# Side-chain substitutions in a minibinder against a DUF4325 protein

The target, a DUF4325 domain-containing protein from Candidatus Sumerlaeota: MPHIIYKGIADLRAAHGSFESMKADSNGWIIRLNQLYMTSNGETLLFDCTAVRSGFVQSFYALAEQKGNRVTLRIDPHTAVARNEGVKRSLLVIRDFLLLTSPGLEFDKSNLPPEILSLTEDFPPTP

The starting binder, 90 residues long: MERLYRALMDFFRRVKRGFRGGPISEADKRELREIIRRAGVEGKNAEFMFQSALRILRFFVHGFINEEKAEMYLRIHLAELERRMRRDAQ

The predicted pose of the binder on its target:
């Protein structure tokens, strides 16, 4: 499954507390982060996501999980979802959100292609 | 760092006042880099701060965060910049 790994400690409680649903347009995909849940121990965030392209809608979950000095962003493996560009671009939206509250995280590795990892997507106009 | 903070927040307010939607312009991105350069931030730390500030600016101009939140996040990111610059000096 698509993933991005960071070194460092994320402030997942701050990320959870600051979350509001959002929509991003990314190369013909509409990416929605609909809701954010946090585990009771504060070490995992679960993102309720939708990726939409003309005539095609996918609903899935993504995770941000703190384990020791590492944070993993990944698509929930229990969700049957095509590993298309929209799903991969959803991780980039989540990355930008997480880095807003946790700027100390440093990129470690990913199984996403470097050309996708390097993308910067502007957010759409205010809903 | 207080001067950089003020320069960046003044810039964010200017961009938001003129913002009509769409991507942050290349001219605005160039100005952002220049503000960071004038503050004496160079190399990988300048790129870190550029990406940090651009991220905050995007959330701010699109209305996902208000001005108080933008100020808070900017201070958090500037504190991280200071940590990185201190690390490089050692």
């Amino acid at each position: 499954m698509p993933h991005i790994i960071y070194k460092g400690i994320a402030d997942l409680r701050a990320a959870h507390g600051s979350f509001e649903s959002m929509k991003a347009d990314s190369n013909g995909w509409i990416i929605r982060l609909n809701q954010l849940y946090m585990t009771s121990n504060g070490e995992t965030l679960l993102f309720d996501c939708t990726a939409v392209r003309s005539g095609f809608v996918q609903s899935f979950y993504a995770l941000a999980e703190q384990k020791g000095n590492r944070v993993t962003l990944r698509i929930d493996p229990h969700t049957a979802v095509a590993r298309n560009e929209g799903v991969k671009r959803s991780l980039l939206v989540i990355r930008d959100f997480l880095l807003l509250t946790s700027p100390g995280l440093e990129f470690d590795k990913s199984n996403l292609p470097p050309e996708i990892l390097s993308l910067t997507e502007d957010f759409p106009p205010t809903p | 760092m207080e001067r950089l903070y003020r320069a960046l927040m003044d810039f964010f307010r200017r961009v938001k006042r003129g913002f009509r939607g769409g991507p942050i312009s290349e001219a605005d991105k160039r100005e952002l880099r220049e503000i960071i350069r004038r503050a004496g931030v160079e190399g990988k730390n300048a790129e870190f701060m550029f990406q940090s500030a651009l991220r905050i600016l995007r959330f701010f101009v699109h209305g996902f965060i208000n001005e108080e939140k933008a100020e808070m996040y900017l201070r958090i990111h500037l504190a991280e910049l200071e940590r990185r610059m201190r690390r490089d000096a050692q």

The target's site includes a helical stretch with Asp96, Phe97, Leu99, Leu100 and Thr101, the adjoining Pro103 and Gly104, a patch around Ser18 and Met22, and a loop from Thr120 to Thr126. The binder faces it mainly with helices 3 and 4. All structures and changes in binding here are computed, not measured. Each trial is compared with the reference, the best design so far.

1. Does Y73G reduce the binder's predicted affinity? Yes, affinity seems to decrease. Tyr73, in binder helix 4, hydrogen-bonds to the target's Ser18 and rests against its Leu100 and Thr101. Glycine only grazes Leu100, and the binder shifts position, suggesting that the large side chain helps seat it.

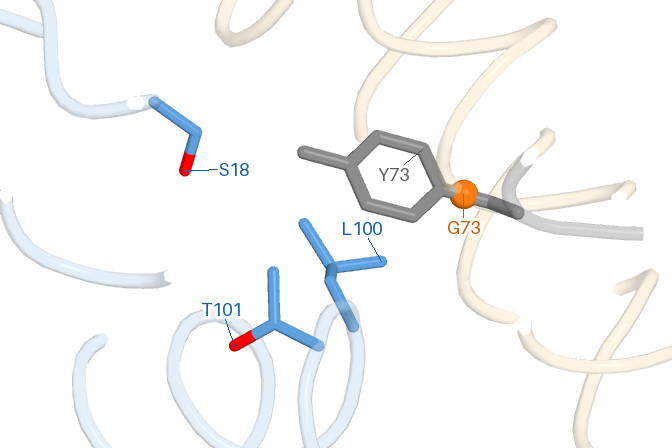
Y73G beside the target's Ser18, Leu100 and Thr101, with the old side chain gray, the new residue orange and target residues blue. These views use one predicted model apiece and draw its polar contacts as dashes; the text counts only contacts that most of the models share.

2. If the binder carried H62F, would its modelled binding get stronger? No, it would stay about the same. His62, in helix 3, lies against the target's Phe123 and Pro124 and hydrogen-bonds to their backbone. Phenylalanine keeps the packing without the bonds, so ring contact may be what matters most here. The reference keeps histidine.

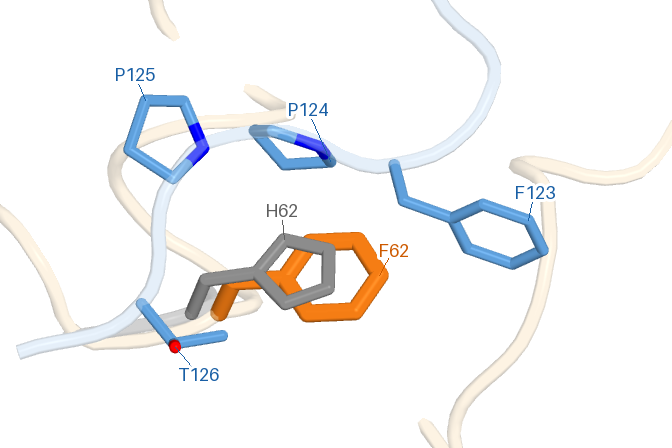
H62F with the target's Phe123, Pro124, Pro125 and Thr126.

3. Is the variant with F59Y and E80K a predicted improvement or regression? A regression. Phe59, in helix 3, touches the target's Met22, Phe97, Leu100 and Phe123; tyrosine keeps only Leu100 and adds Pro125. In helix 4, Lys80 meets the target's Pro103 and Gly104 as glutamate does. A hydroxyl may suit the greasy patch poorly, but the two substitutions' effects cannot be separated.

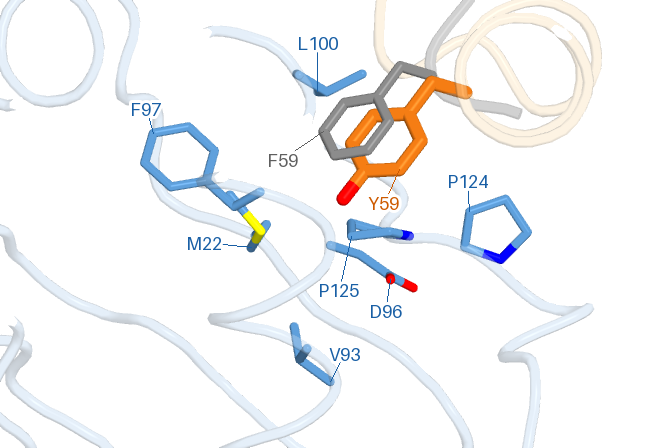
F59Y with target residues including Met22, Phe97, Leu100 and Pro125.

4. If we introduce I24Y and H77N, should we expect the binder to improve? Yes, a large improvement is expected, and both enter the reference. Binder loop position 24 merely brushes the target before and after. In helix 4, Asn77 keeps histidine's contact with the target's Pro103 and its hydrogen bond to the Leu100 backbone, but loses the Leu99 bond and Leu100 packing. The binder's Arg58 gains a salt bridge to the target's Asp96 and a bond to its Thr120 backbone. These may help, but neither substitution can be credited alone.

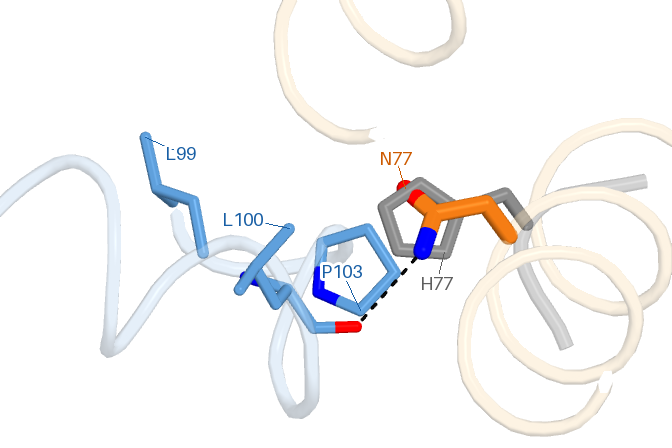
H77N with the target's Leu99, Leu100 and Pro103.

5. Does M72F reduce predicted affinity? No, affinity seems to increase, and Phe72 is carried forward. Methionine at this helix 4 position hardly reaches the target's Ser18, whereas phenylalanine settles against it. The broad, rigid ring probably covers that surface better.

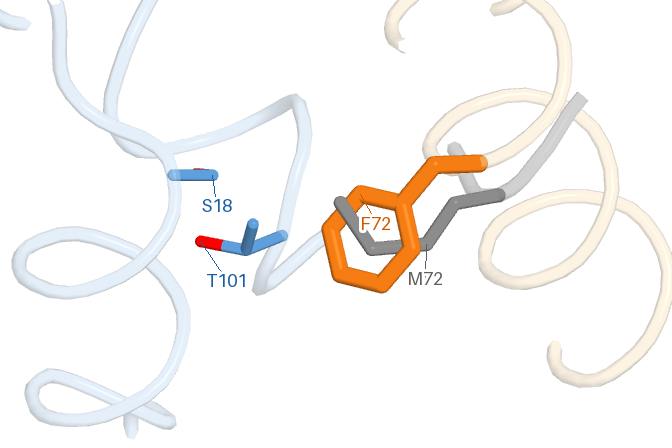
M72F with the target's Ser18 and Thr101.

6. With Y73R, would modelled binding get stronger? No, it would weaken sharply. Arginine still lies along the target's Leu100 and Thr101, but loses both the hydrogen bond and the packing at Ser18. The binder's Lys69 also lets go of that serine. A flexible, charged chain seems a poor replacement for the ring.

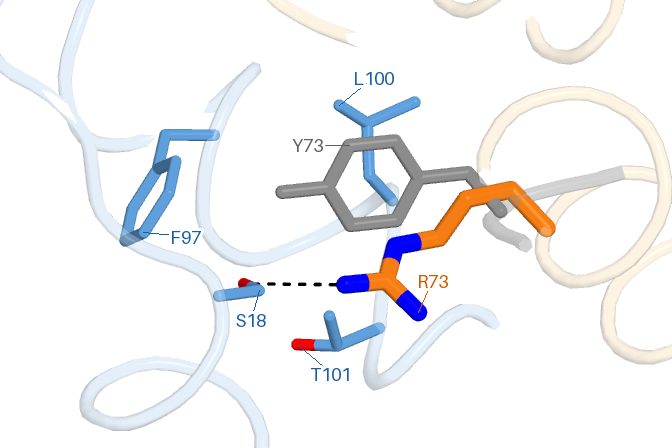
Y73R with the target's Ser18, Phe97, Leu100 and Thr101.

7. Is I56L a predicted improvement or regression over the reference? A regression. Ile56, in helix 3, only skims the target's Leu100, while leucine makes fuller contact. The contacts do not explain the decline, and they show that touching more of the target need not help.

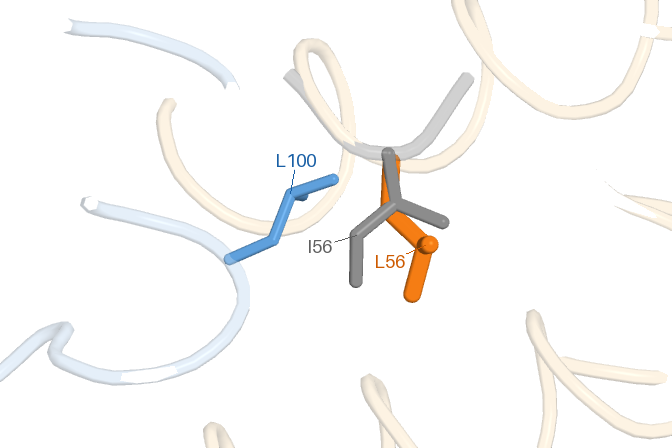
I56L with the target's Leu100.

8. Should we expect F59S with K69E to improve the binder? No, expect a steep decline. Phe59 sits against the target's Met22, Asp96, Phe97 and Leu100. Lys69, in helix 4, touches the target's Ser18, bonds to its backbone and forms a salt bridge with Glu20. Neither replacement holds a lasting contact, and the binder shifts. Lost nonpolar burial and a negative charge near Glu20 could each contribute.

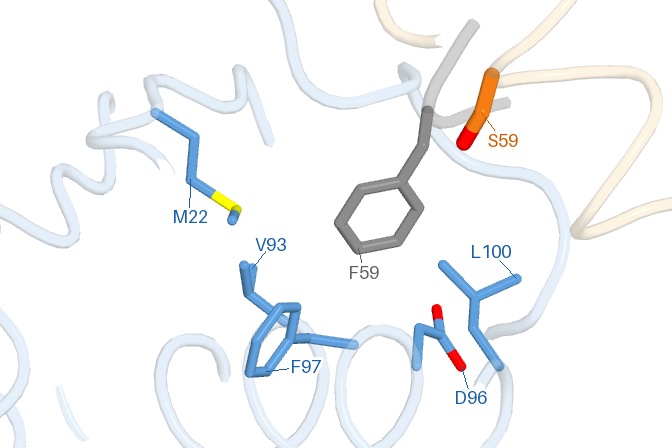
F59S with target residues including Met22, Asp96, Phe97 and Leu100.

9. Does R55M reduce predicted affinity? Yes, it seems to fall greatly. Arg55, in helix 3, lies across the target's Asp96, Leu99 and Leu100 and forms a salt bridge with the aspartate. Methionine touches all three but cannot pair with the charge, so packing alone appears insufficient.

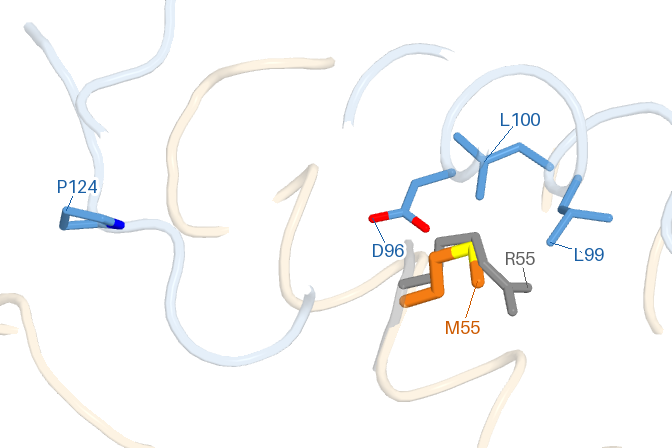
R55M with the target's Asp96, Leu99, Leu100 and Pro124.

10. If the binder carried R55K, would modelled binding get stronger? No, it would become much weaker. Lysine is positive too, yet it loses the salt bridge to the target's Asp96 and the contact with Leu100. Taken with methionine, this suggests a need for arginine's reach and flat, charged tip.

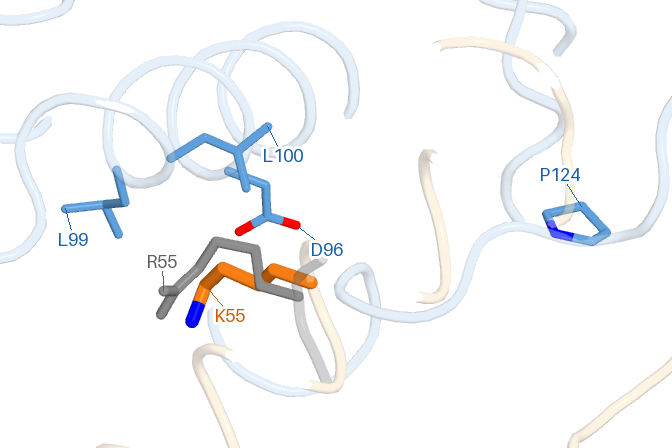
R55K with the target's Asp96, Leu99, Leu100 and Pro124.

11. In predicted binding, is E80M an improvement or a regression? A regression. Methionine meets the target's Pro103 and Gly104 just as glutamate does, so the local contacts offer no explanation. Farther away, the binder's Lys69 loses its bond to the target's Ser18 backbone, which may play a part.

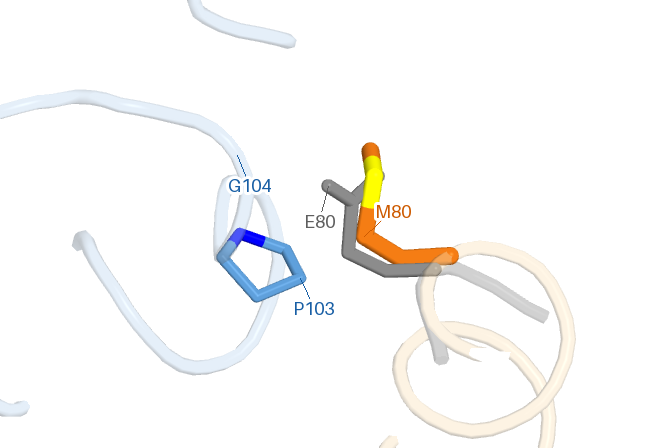
E80M with the target's Pro103 and Gly104.

12. If we introduce Y73F, should we expect improvement? No, expect a decline. Phenylalanine preserves the packing against the target's Ser18, Leu100 and Thr101, but lacks the hydroxyl that bonds to Ser18. All three replacements for Tyr73 lose that bond and fare worse, which suggests that it matters.

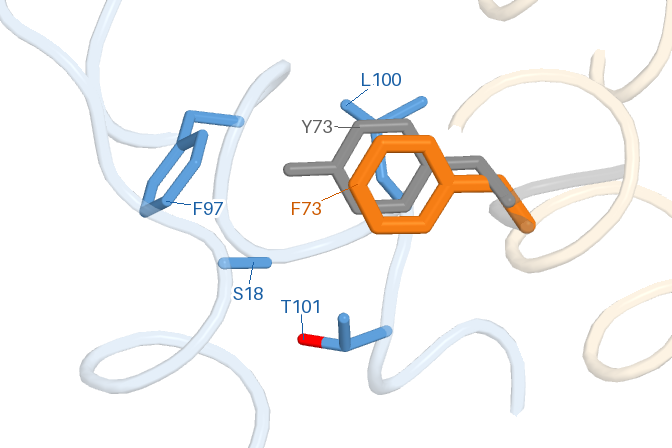
Y73F with the target's Ser18, Phe97, Leu100 and Thr101.

13. Does I76D reduce predicted affinity? Yes, it seems to drop steeply. Ile76, in helix 4, nestles against the target's Thr101 and Pro103, while aspartate only grazes the proline. The binder's Lys69 and Tyr73 also lose contacts with the target's Ser18. A short, charged group probably cannot replace this nonpolar packing.

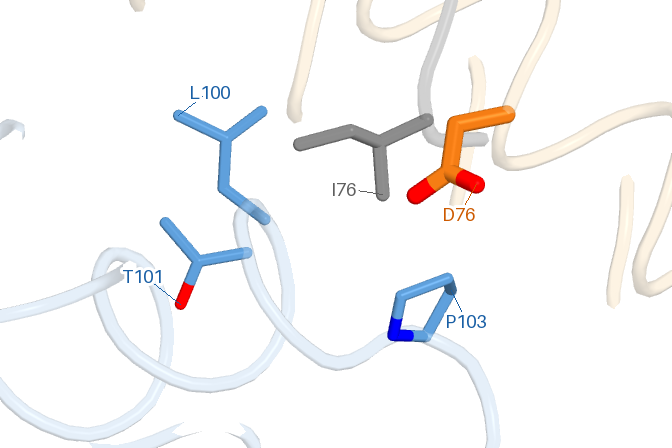
I76D with the target's Leu100, Thr101 and Pro103.

14. With N77M, would modelled binding get stronger? No, it would weaken instead. Asparagine bonds to the target's Leu100 backbone and presses against Pro103. Methionine loses the bond and scarcely reaches the proline. Since histidine also makes that bond, the position appears to favor a hydrogen-bond donor.

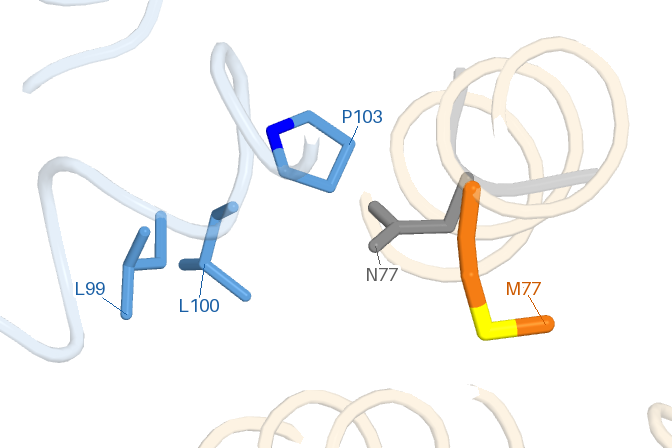
N77M with the target's Leu99, Leu100 and Pro103.

15. Is F64N a predicted improvement or regression? An improvement, and it joins the reference. Phe64, in the loop between binder helices 3 and 4, leans on the target's Met22, Lys23 and Ala24. Asparagine keeps the Met22 contact and hydrogen-bonds to the Lys23 backbone. Satisfying a backbone group on this strand may be worth more than the ring's wider coverage.

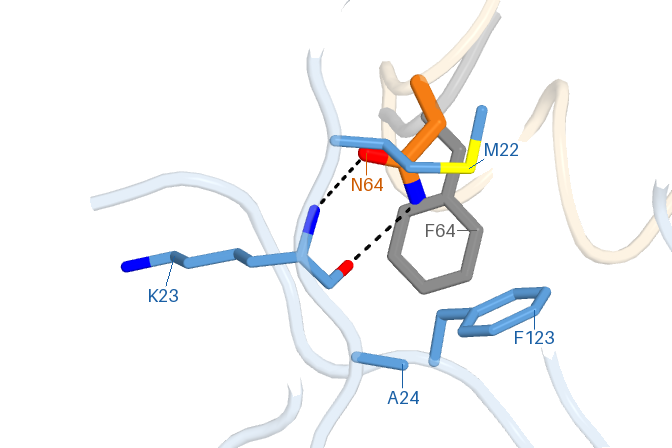
F64N with the target's Met22, Lys23, Ala24 and Phe123.

16. Should we expect R58M to improve the binder? No, expect no meaningful change, so the reference keeps arginine. Arg58, in helix 3, forms a salt bridge with the target's Asp96 and touches Thr120 and Phe123. Methionine lies against Glu121, Phe123 and Pro124 instead. That packing may offset the lost bridge.

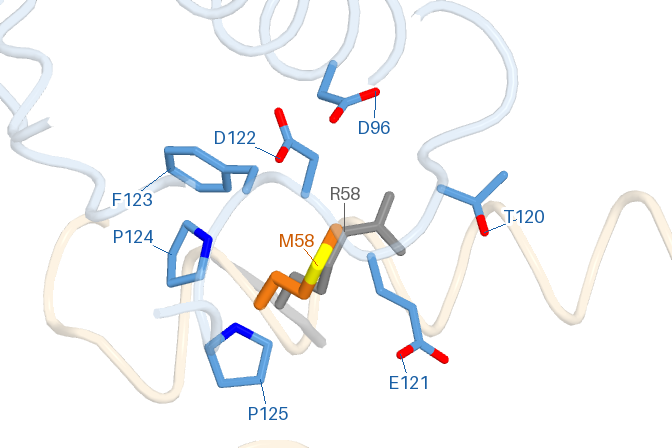
R58M with target residues including Asp96, Thr120, Glu121, Phe123 and Pro124.

The best design carries I24Y, F64N, M72F and H77N. It has a confidently modelled interface and is predicted to bind far better than the starting design.

Its sequence: MERLYRALMDFFRRVKRGFRGGPYSEADKRELREIIRRAGVEGKNAEFMFQSALRILRFFVHGNINEEKAEFYLRINLAELERRMRRDAQ

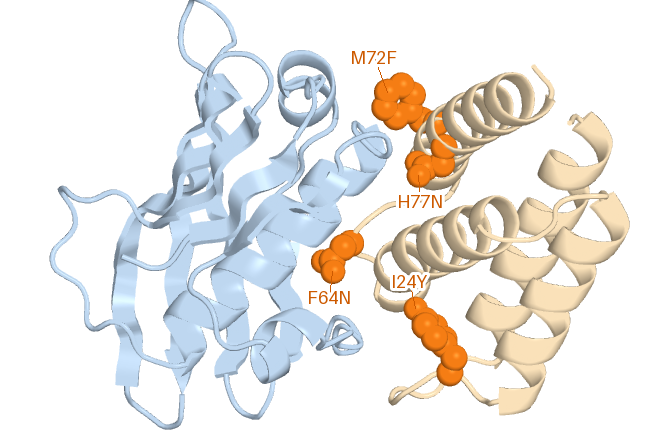
The final complex, with the target pale blue, the binder pale orange and the side chains that differ from the start as orange spheres.

Around the target's Asp96 and Leu100, the predictions favor arginine at binder position 55, although its salt bridge is not seen in the final model. They also favor keeping Phe59 against the target's Met22, Phe97 and Leu100, with the caveat that it was only changed alongside other residues. The target's Ser18 region appears to want an aromatic ring at binder position 72, tyrosine with its hydroxyl at 73, and probably lysine at 69 to pair with Glu20. Near the target's Pro103, nonpolar Ile76 and the existing Glu80 are preferred. Asparagines at binder positions 64 and 77 suit the backbone of the target's Lys23 and Leu100.

Binder positions 58 and 62, facing the target's Phe123 loop, tolerate the nonpolar replacements tried. The predictions argue against lysine or methionine at 55, leucine at 56, loss of tyrosine at 73, aspartate at 76, and methionine at 77 or 80.